Designing a minibinder against a Schleiferilactobacillus O-acetyl-ADP-ribose deacetylase

The target is an O-acetyl-ADP-ribose deacetylase from Schleiferilactobacillus, or possibly one domain of it. Its site combines a stretch of helix with several loops, offering both positive charges and nonpolar surface.

Target sequence: MNYHEEVQDLFDAPAAYVLAHCIAADVGMGAGIALTFRRKYPEMPGAVLDAEPAIGDAVRYTAPDGRVIYNLITKGSSYQKPLRSDFEASLRTLKKEMLAQHETHLAIPLIGAGLDRLDWRESAPFIQELFADTDVDIMVCRLK

Starting binder, 63 residues: QESIDEFEDRLYDERVEEFFDEQEEKAERGEPLTDEEMKEAWKEMMEEVEREIEEYEQNYQAQ

The predicted pose of the binder on its target:
Amino acid sequence: MNYHEEVQDLFDAPAAYVLAHCIAADVGMGAGIALTFRRKYPEMPGAVLDAEPAIGDAVRYTAPDGRVIYNLITKGSSYQKPLRSDFEASLRTLKKEMLAQHETHLAIPLIGAGLDRLDWRESAPFIQELFADTDVDIMVCRLK
Amino acid sequence: QESIDEFEDRLYDERVEEFFDEQEEKAERGEPLTDEEMKEAWKEMMEEVEREIEEYEQNYQAQ
């Protein structure tokens, strides 16, 4: 496992990277980076909703341009905040699905840290330990 | 001068942050909103934000 943080626009990540972000099961995607995802991939919200998402899921979407995006379902409704245990459950599901799909490169924002108010000082070590037994390259993308 | 995307991102982030800060303050006072009240307040906030974005887009395109 390789872990690095870059000043990098998440959506400009090299083609080998699958992307991930957190959303609610109601698939509102109305704030934060989820809004940017909705803007760039306007058919994704409908596809995710059709998958009947539940807390703890990692709903995989393949865009027409070939980009793979995982939608981590960390809470039931957009007006709520996620529990840490649900955030962690969705990350475990992400790992399982990436290994099944043979995906070796993950690009993420500071997931859970912004409007969801999960402490990145706890989340970053958890993510690193979760993937430690894999060969996955994890790039954390921040704009500053 | 902000692009439409930059304005949208900033406005949503600010208003959603204010929403959660307000709920935390109410809970600290012993006056938390019920789930139904939170849902309605969220809906009203989102509708206001969407209207402001539409107005910004119209003015941006009109220049």
């Amino acid at each position: 496992m390789n872990y690095h943080e870059e000043v990098q626009d998440l959506f400009d990540a090299p083609a080998a990277y699958v992307l991930a972000h957190c959303i609610a099961a109601d698939v509102g995607m109305g704030a934060g980076i989820a809004l940017t995802f909705r803007r760039k991939y306007p058919e994704m919200p409908g596809a995710v909703l059709d998958a009947e998402p539940a807390i703890g899921d990692a709903v995989r979407y393949t865009a027409p341009d070939g980009r793979v995006i995982y939608n981590l379902i960390t809470k039931g409704s957009s007006y709520q905040k996620p529990l840490r245990s649900d955030f962690e459950a969705s990350l475990r599901t992400l790992k399982k699905e990436m290994l099944a799909q043979h995906e070796t490169h993950l690009a993420i924002p500071l997931i859970g840290a912004g409007l969801d108010r999960l402490d990145w000082r706890e989340s970053a070590p958890f993510i690193q330990e979760l993937f430690a037994d894999t060969d996955v390259d994890i790039m954390v993308c921040r704009l500053k | 001068q902000e692009s439409i995307d930059e304005f949208e991102d900033r406005l949503y982030d600010e208003r959603v942050e204010e929403f959660f800060d307000e709920q935390e303050e109410k809970a600290e006072r012993g006056e938390p909103l019920t789930d139904e009240e939170m849902k309605e307040a969220w809906k009203e906030m989102m509708e206001e934000v969407e209207r402001e974005i539409e107005e910004y887009e119209q003015n941006y395109q009109a220049q």

The target's helix presents Leu35 and Arg39, while its loops present Gly30 to Gly32, Ser78 to Lys81, Leu115 and Arg117. The binder's first helix runs across the site, and its second meets the target around Tyr79. All structures and outcomes here reflect a model's predictions, not experiments. Mutations are always in the binder, and each mutant is built on and compared with the baseline, the best design so far.

The first mutant, Asp5Ala with Phe20Asp, ranks worse. Asp5 forms a salt bridge with the target's Arg39, and Phe20 rests against its Tyr79, Gln80 and Lys81. The mutant cannot be placed reliably, so its contacts are unknown. Losing a charge pair or replacing a large nonpolar ring with a carboxylate could each be costly.

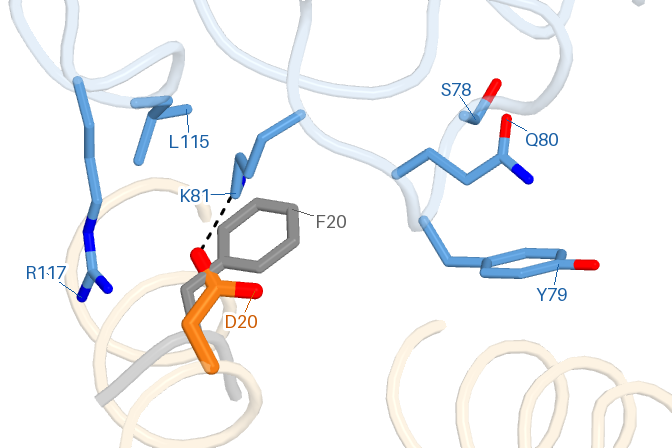
Phe20Asp near the target's Tyr79, Gln80 and Lys81, with the old side chain gray, the new one orange and target residues blue. Each close-up shows one of several predicted models, with close polar atoms joined by dashes; some don't hold up in repeat predictions, and the text doesn't count them.

Asp9Asn, Asp13Tyr and Phe19Ile together come out far behind in the prediction. In the baseline, Asp9 pairs with the target's Arg39, Asp13 hydrogen-bonds to the backbone of its Gly32, and Phe19 touches its Tyr79. Again no trustworthy arrangement emerges. A bulky tyrosine may fit poorly where a short aspartate meets the backbone, but the three effects cannot be separated.

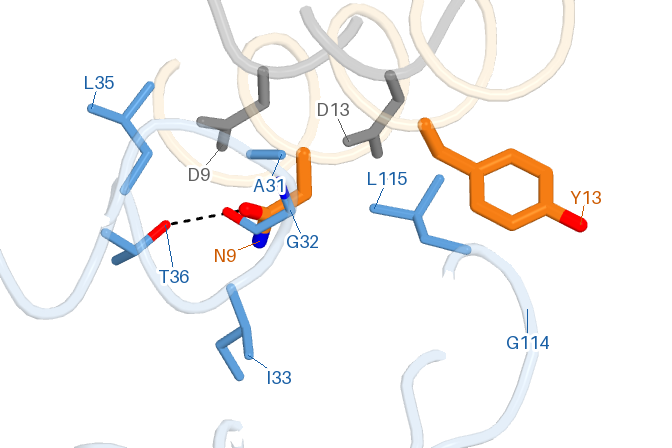
Asp13Tyr and Asp9Asn beside the target's Gly32, Leu35 and Thr36.

Asp9Ser, Phe19Tyr and Trp42Tyr are predicted to be beneficial, and become the baseline. Ser9 trades the salt bridge to the target's Arg39 for a hydrogen bond. Tyr19 still lies against the target's Tyr79 and adds a hydrogen bond to its backbone, while Tyr42 covers Ser78 and Tyr79 as tryptophan did. Elsewhere, binder Asp5 gains a backbone hydrogen bond to Arg39, and binder Glu8 and Tyr12 lose touch with the target's Leu35. The new hydrogen bonds plausibly outweigh the losses.

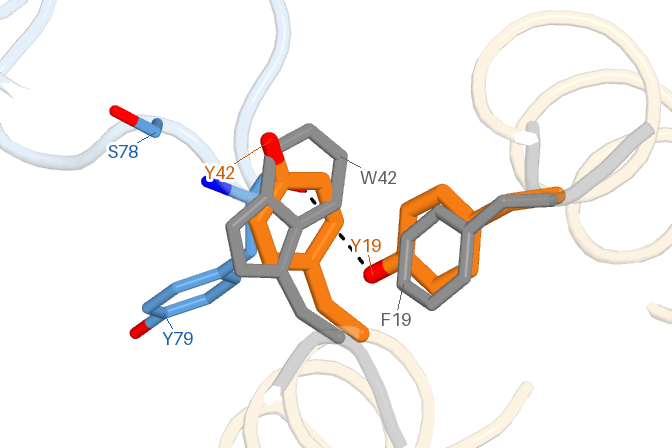
Trp42Tyr and Phe19Tyr around the target's Ser78 and Tyr79.

With Asp13Trp, Glu17Asp and Phe20Leu, the design ranks far worse. Trp13 gives up the bond to the target's Gly32 and leans on Leu115. Asp17 keeps its backbone hydrogen bond to the target's Arg117 and adds a salt bridge. Leu20 keeps Lys81 but exchanges Tyr79 and Gln80 for Leu115 and Arg117, and binder Val16 loses the target's Ala31. The added charge pair apparently cannot offset this rearrangement.

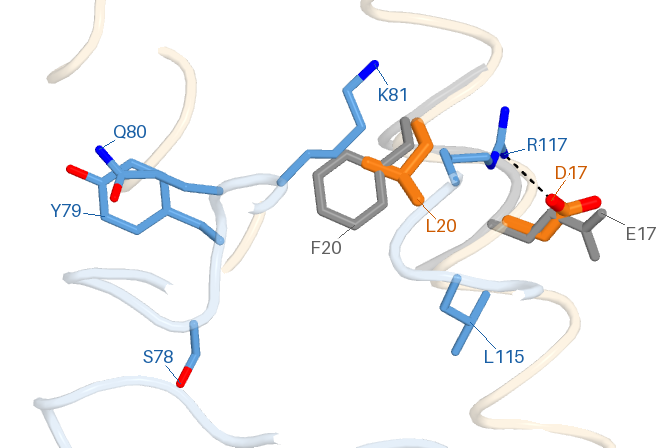
Phe20Leu and Glu17Asp with the target's Tyr79, Lys81, Leu115 and Arg117.

Tyr12Met with Met38Gln comes out ahead in the prediction, and both are carried forward. Met12 touches the target's Gly30 and Ala31, where the baseline's tyrosine reaches only Ala31, and binder Glu8 regains the target's Leu35. Gln38 rests on the target's Tyr79 as methionine did. A flexible methionine may follow this small-residue loop better than a rigid ring, though neither mutation is tested alone.

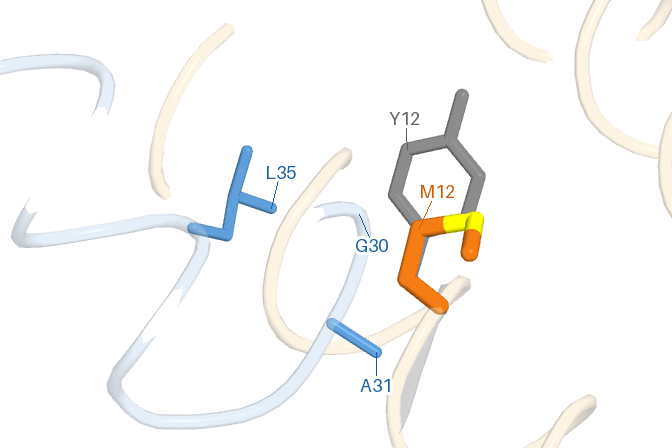
Tyr12Met beside the target's Gly30, Ala31 and Leu35.

The combination of Val16Tyr, Gln38Lys and Tyr42Trp is predicted to be deleterious. Tyr16 adds the target's Gly30 to valine's partners, Ala31 and Leu115, and positions 38 and 42 keep their contacts. However, binder Tyr19 loses its hydrogen bond to the backbone of the target's Tyr79. Larger neighbors may nudge it out of alignment.

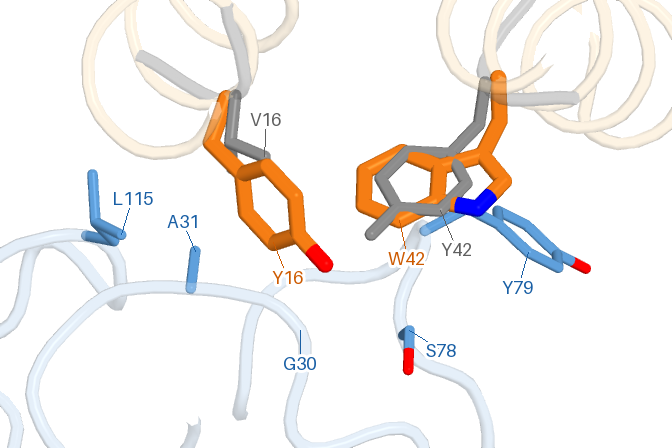
Val16Tyr and Tyr42Trp with the target's Ala31, Leu115, Ser78 and Tyr79.

Glu17Gln plus Phe20Ala ranks far worse, and the model is unsure where this mutant sits. Glutamine removes a negative charge near the target's Arg117, and alanine is too small to cover Tyr79, Gln80 and Lys81 as phenylalanine does. Either could contribute.

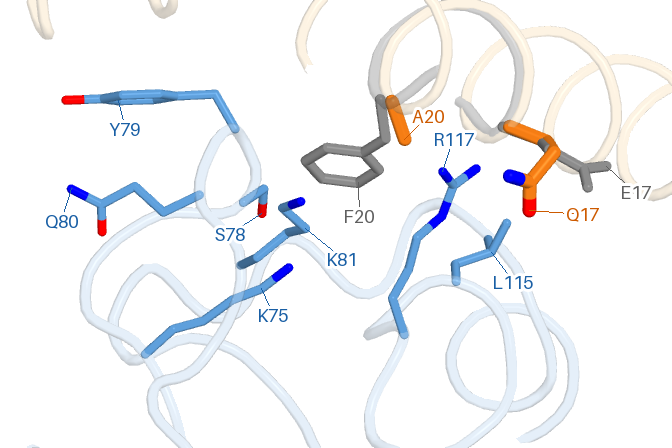
Phe20Ala and Glu17Gln, overlaid on the baseline's pose, near the target's Tyr79, Lys81 and Arg117.

Asp5Phe and Ser9Pro leave the design behind in the prediction. Phe5 retains the backbone hydrogen bond to the target's Arg39 but loses the salt bridge and close packing. Pro9 touches that arginine without serine's hydrogen bond, and binder Glu8 now lies against it too. Nonpolar contact seems a poor substitute for polar partners here, and proline may also strain the helix.

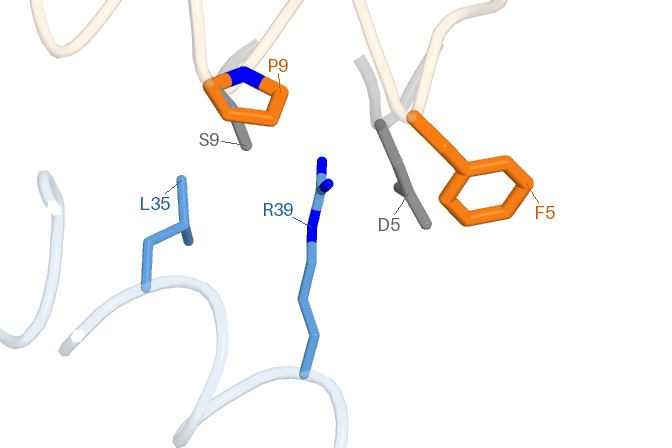
Asp5Phe and Ser9Pro near the target's Leu35 and Arg39.

The mutant carrying Glu17Tyr, Asp35Gln and Gln38Glu ranks far worse. Tyr17 keeps the backbone bond to the target's Arg117 and settles against it and Leu115. Binder Asp35 both hydrogen-bonds to and rests on the target's Tyr79, whereas Gln35 only grazes it. Glu38 maintains its contact with that ring. The weakened hold on Tyr79 is one likely cost, and the lost charge at position 17 may be another.

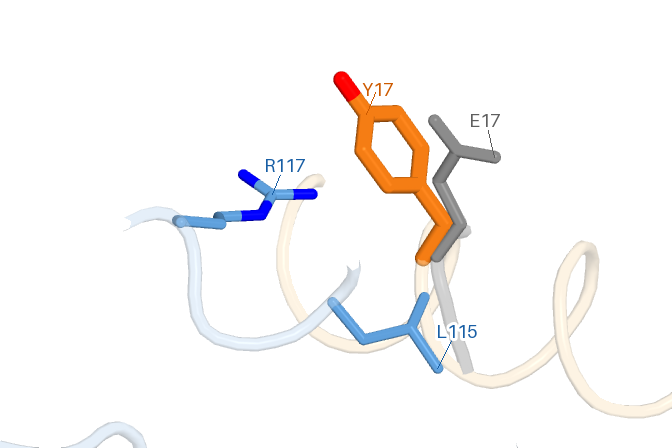
Glu17Tyr beside the target's Leu115 and Arg117.

Glu24Asp, Gly30Glu and Glu36Ala are predicted to be neutral, so the baseline stays. Asp24, though shorter, preserves the salt bridges to the target's Lys81 and Arg117. Binder positions 30 and 36 make no lasting contact before or after, consistent with the unchanged ranking.

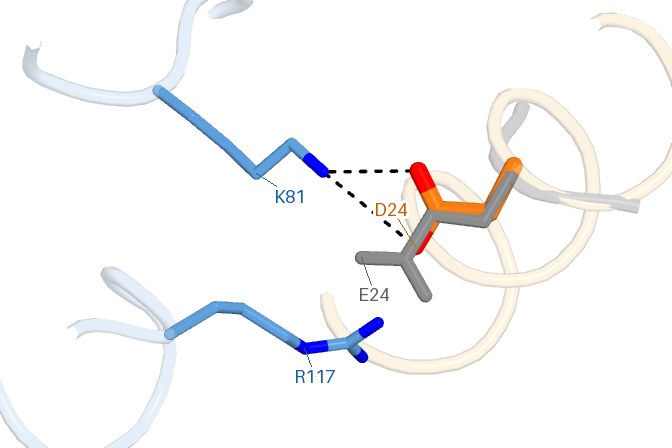
Glu24Asp with the target's Lys81 and Arg117.

Glu17Ile, Asp21Met and Glu24Asp come out far behind in the prediction. Ile17 loses the backbone bond to the target's Arg117 and touches Leu115 instead. Met21 gives up aspartate's salt bridge to Arg117 and finds no other partner. Asp24 again keeps its bridges, so suspicion falls on the two hydrophobic replacements.

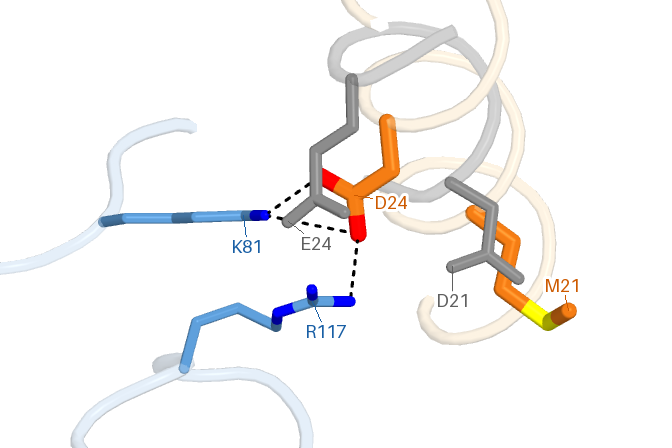
Glu24Asp and Asp21Met near the target's Lys81 and Arg117.

Combining Glu8Ile, Glu17Gln and Asp21Pro is predicted to be strongly deleterious, and leaves the binder's placement uncertain. In the baseline, Glu8 touches the target's Leu35 and pairs with Arg39, while Glu17 and Asp21 engage its Arg117. The mutations remove negative charge at both ends of the site, and a mid-helix proline may distort the binder as well.

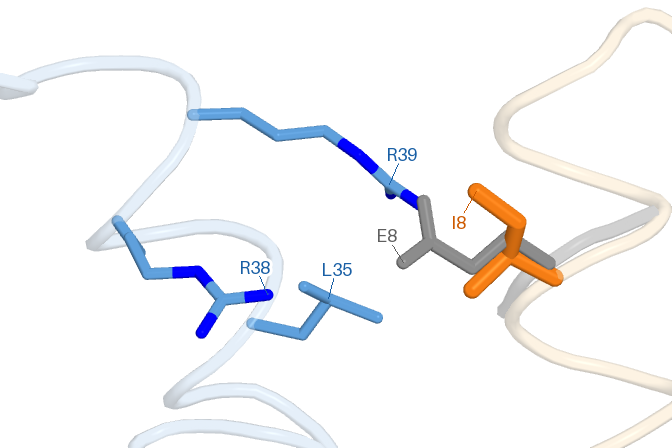
Glu8Ile, overlaid on the baseline's pose, near the target's Leu35, Arg38 and Arg39.

Asp5Glu, Glu24Lys and Lys39Ile rank far worse, with no dependable model of the complex. Glu5 lengthens a partner of the target's Arg39, and Ile39 replaces a binder lysine lying against the target's Tyr79. The most evident chemical concern is Lys24, which puts a positive charge where glutamate paired with the target's Lys81 and Arg117, although its effect is not isolated.

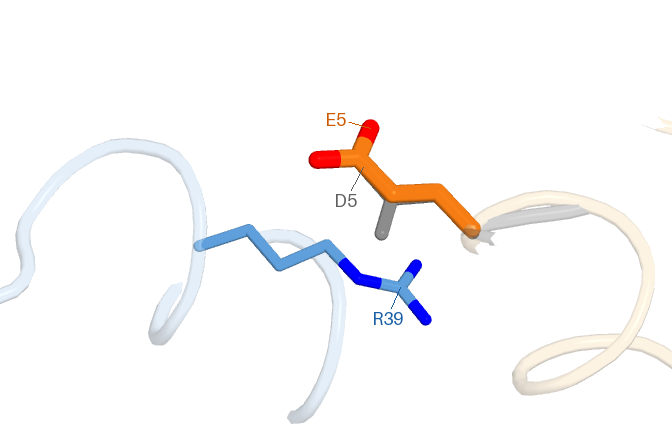
Asp5Glu, overlaid on the baseline's pose, beside the target's Arg39.

Gln23Val, Glu24Asp and Gln58Glu rank better and form the new baseline. Asp24 holds the same salt bridges to the target's Lys81 and Arg117, and binder positions 23 and 58 have no persistent target contact in either form. The contacts do not explain the gain, and Glu24Asp also appeared in a neutral mutant.

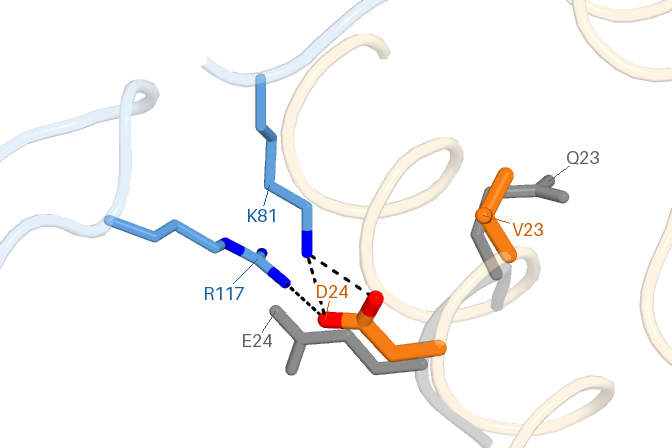
Glu24Asp and Gln23Val with the target's Lys81 and Arg117.

Glu6Asp, Val49Ala and Glu57Thr come out ahead in the prediction and are kept. None of these positions steadily touches the target, before or after. Binder Met12 does shift, gaining the target's Leu35 and releasing its Gly30. An indirect adjustment of the helices is possible, but the cause remains unclear.

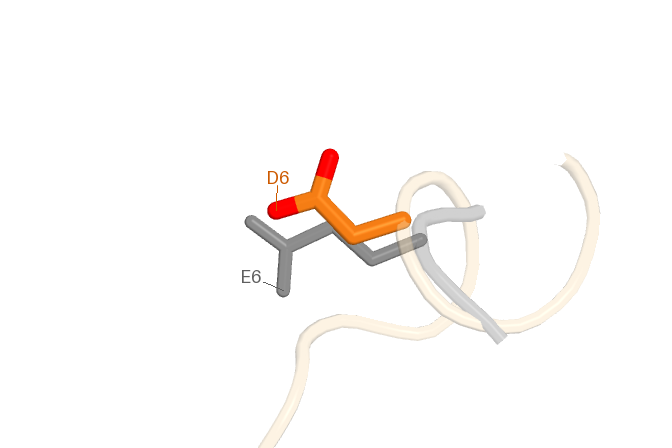
Glu6Asp, with no target residue close enough to be drawn.

Glu8Ile, Glu17Ala and Asp21Leu are predicted to be deleterious. Ile8 loses the salt bridge to the target's Arg39 and only brushes Leu35. Ala17 loses the backbone bond to the target's Arg117 and has marginal contact with Leu115, while Leu21 abandons the Arg117 salt bridge. No proline is involved this time, which strengthens the inference that the acidic groups themselves matter.

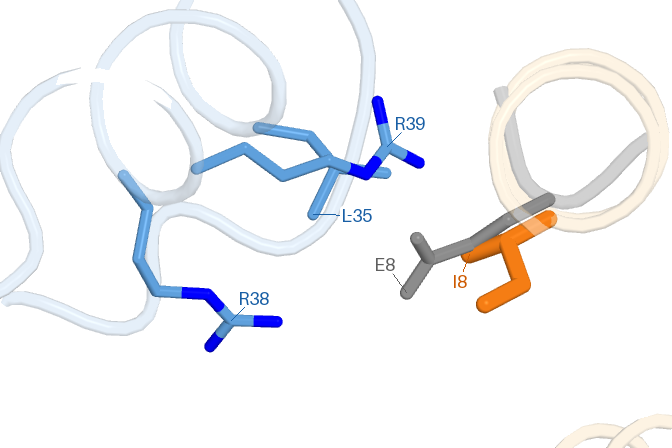
Glu8Ile near the target's Leu35, Arg38 and Arg39.

With Asp5Leu, Asp35Asn and Tyr42Gln, the mutant falls far behind in the prediction. Leu5 touches the target's Arg39 but loses both the salt bridge and the backbone bond. Asn35 loses the hydrogen bond to the target's Tyr79 and merely skims it and Gln80. Gln42 stays against Tyr79, no longer rests on Ser78, and hydrogen-bonds to both backbones and to Ser78 itself. These new bonds apparently do not repay the losses.

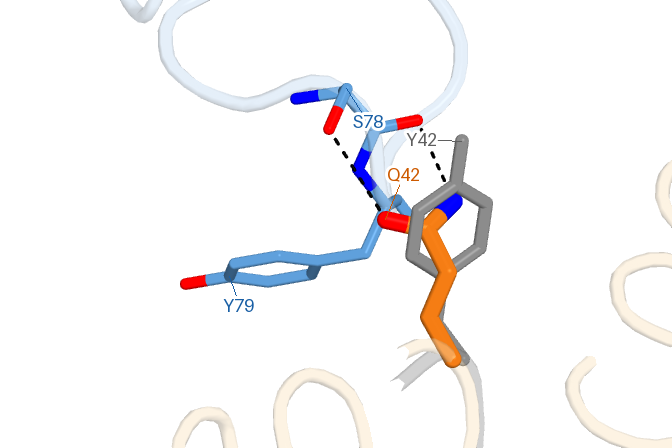
Tyr42Gln beside the target's Ser78 and Tyr79.

The best design overall is the baseline reached with Glu6Asp, Val49Ala and Glu57Thr. It also carries Asp9Ser, Tyr12Met, Phe19Tyr, Gln23Val, Glu24Asp, Met38Gln, Trp42Tyr and Gln58Glu. It ranks far better than the start, and its interface is predicted with confidence.

Final binder: QESIDDFESRLMDERVEEYFDEVDEKAERGEPLTDEEQKEAYKEMMEEAEREIEEYTENYQAQ

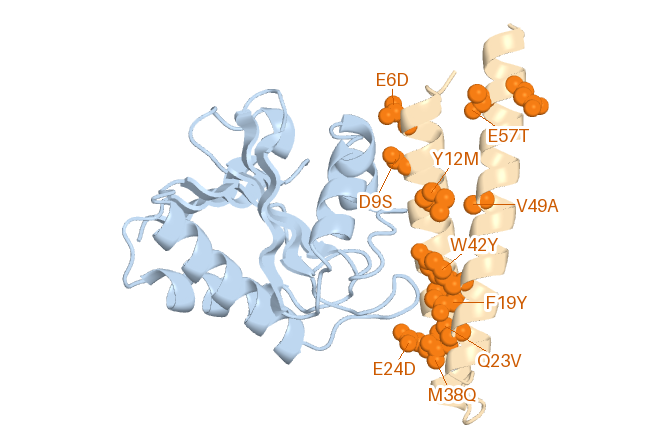
The final complex, with the target pale blue, the binder pale orange and side chains that differ from the start as orange spheres.

The predictions favor a binder that meets both positive ends of this site with acids. Binder Asp5 and Glu8 pair with the target's Arg39, supported by a hydrogen bond from Ser9. Binder Glu17 and Asp21 engage the target's Arg117, and an acid of either length at position 24 bridges Lys81 and Arg117. Between these ends, the favored residues are a flexible Met12 against the target's Ala31 and Leu35, a short Asp13 bonding to its Gly32 backbone, and a compact Val16 against its Ala31 and Leu115.

Around the target's Tyr79, the predictions favor aromatic rings and hydrogen bonds together: binder Tyr19 bonding to the backbone, Phe20 spanning Tyr79 to Lys81, Asp35 bonding to the tyrosine, and Gln38, Lys39 and Tyr42 enclosing it. They disfavor designs that neutralize or reverse the retained acids, put large rings at 13 or 16, shrink Phe20, or place proline in the first helix. Because the mutations came in groups, these preferences are firmer as patterns than as verdicts on single residues.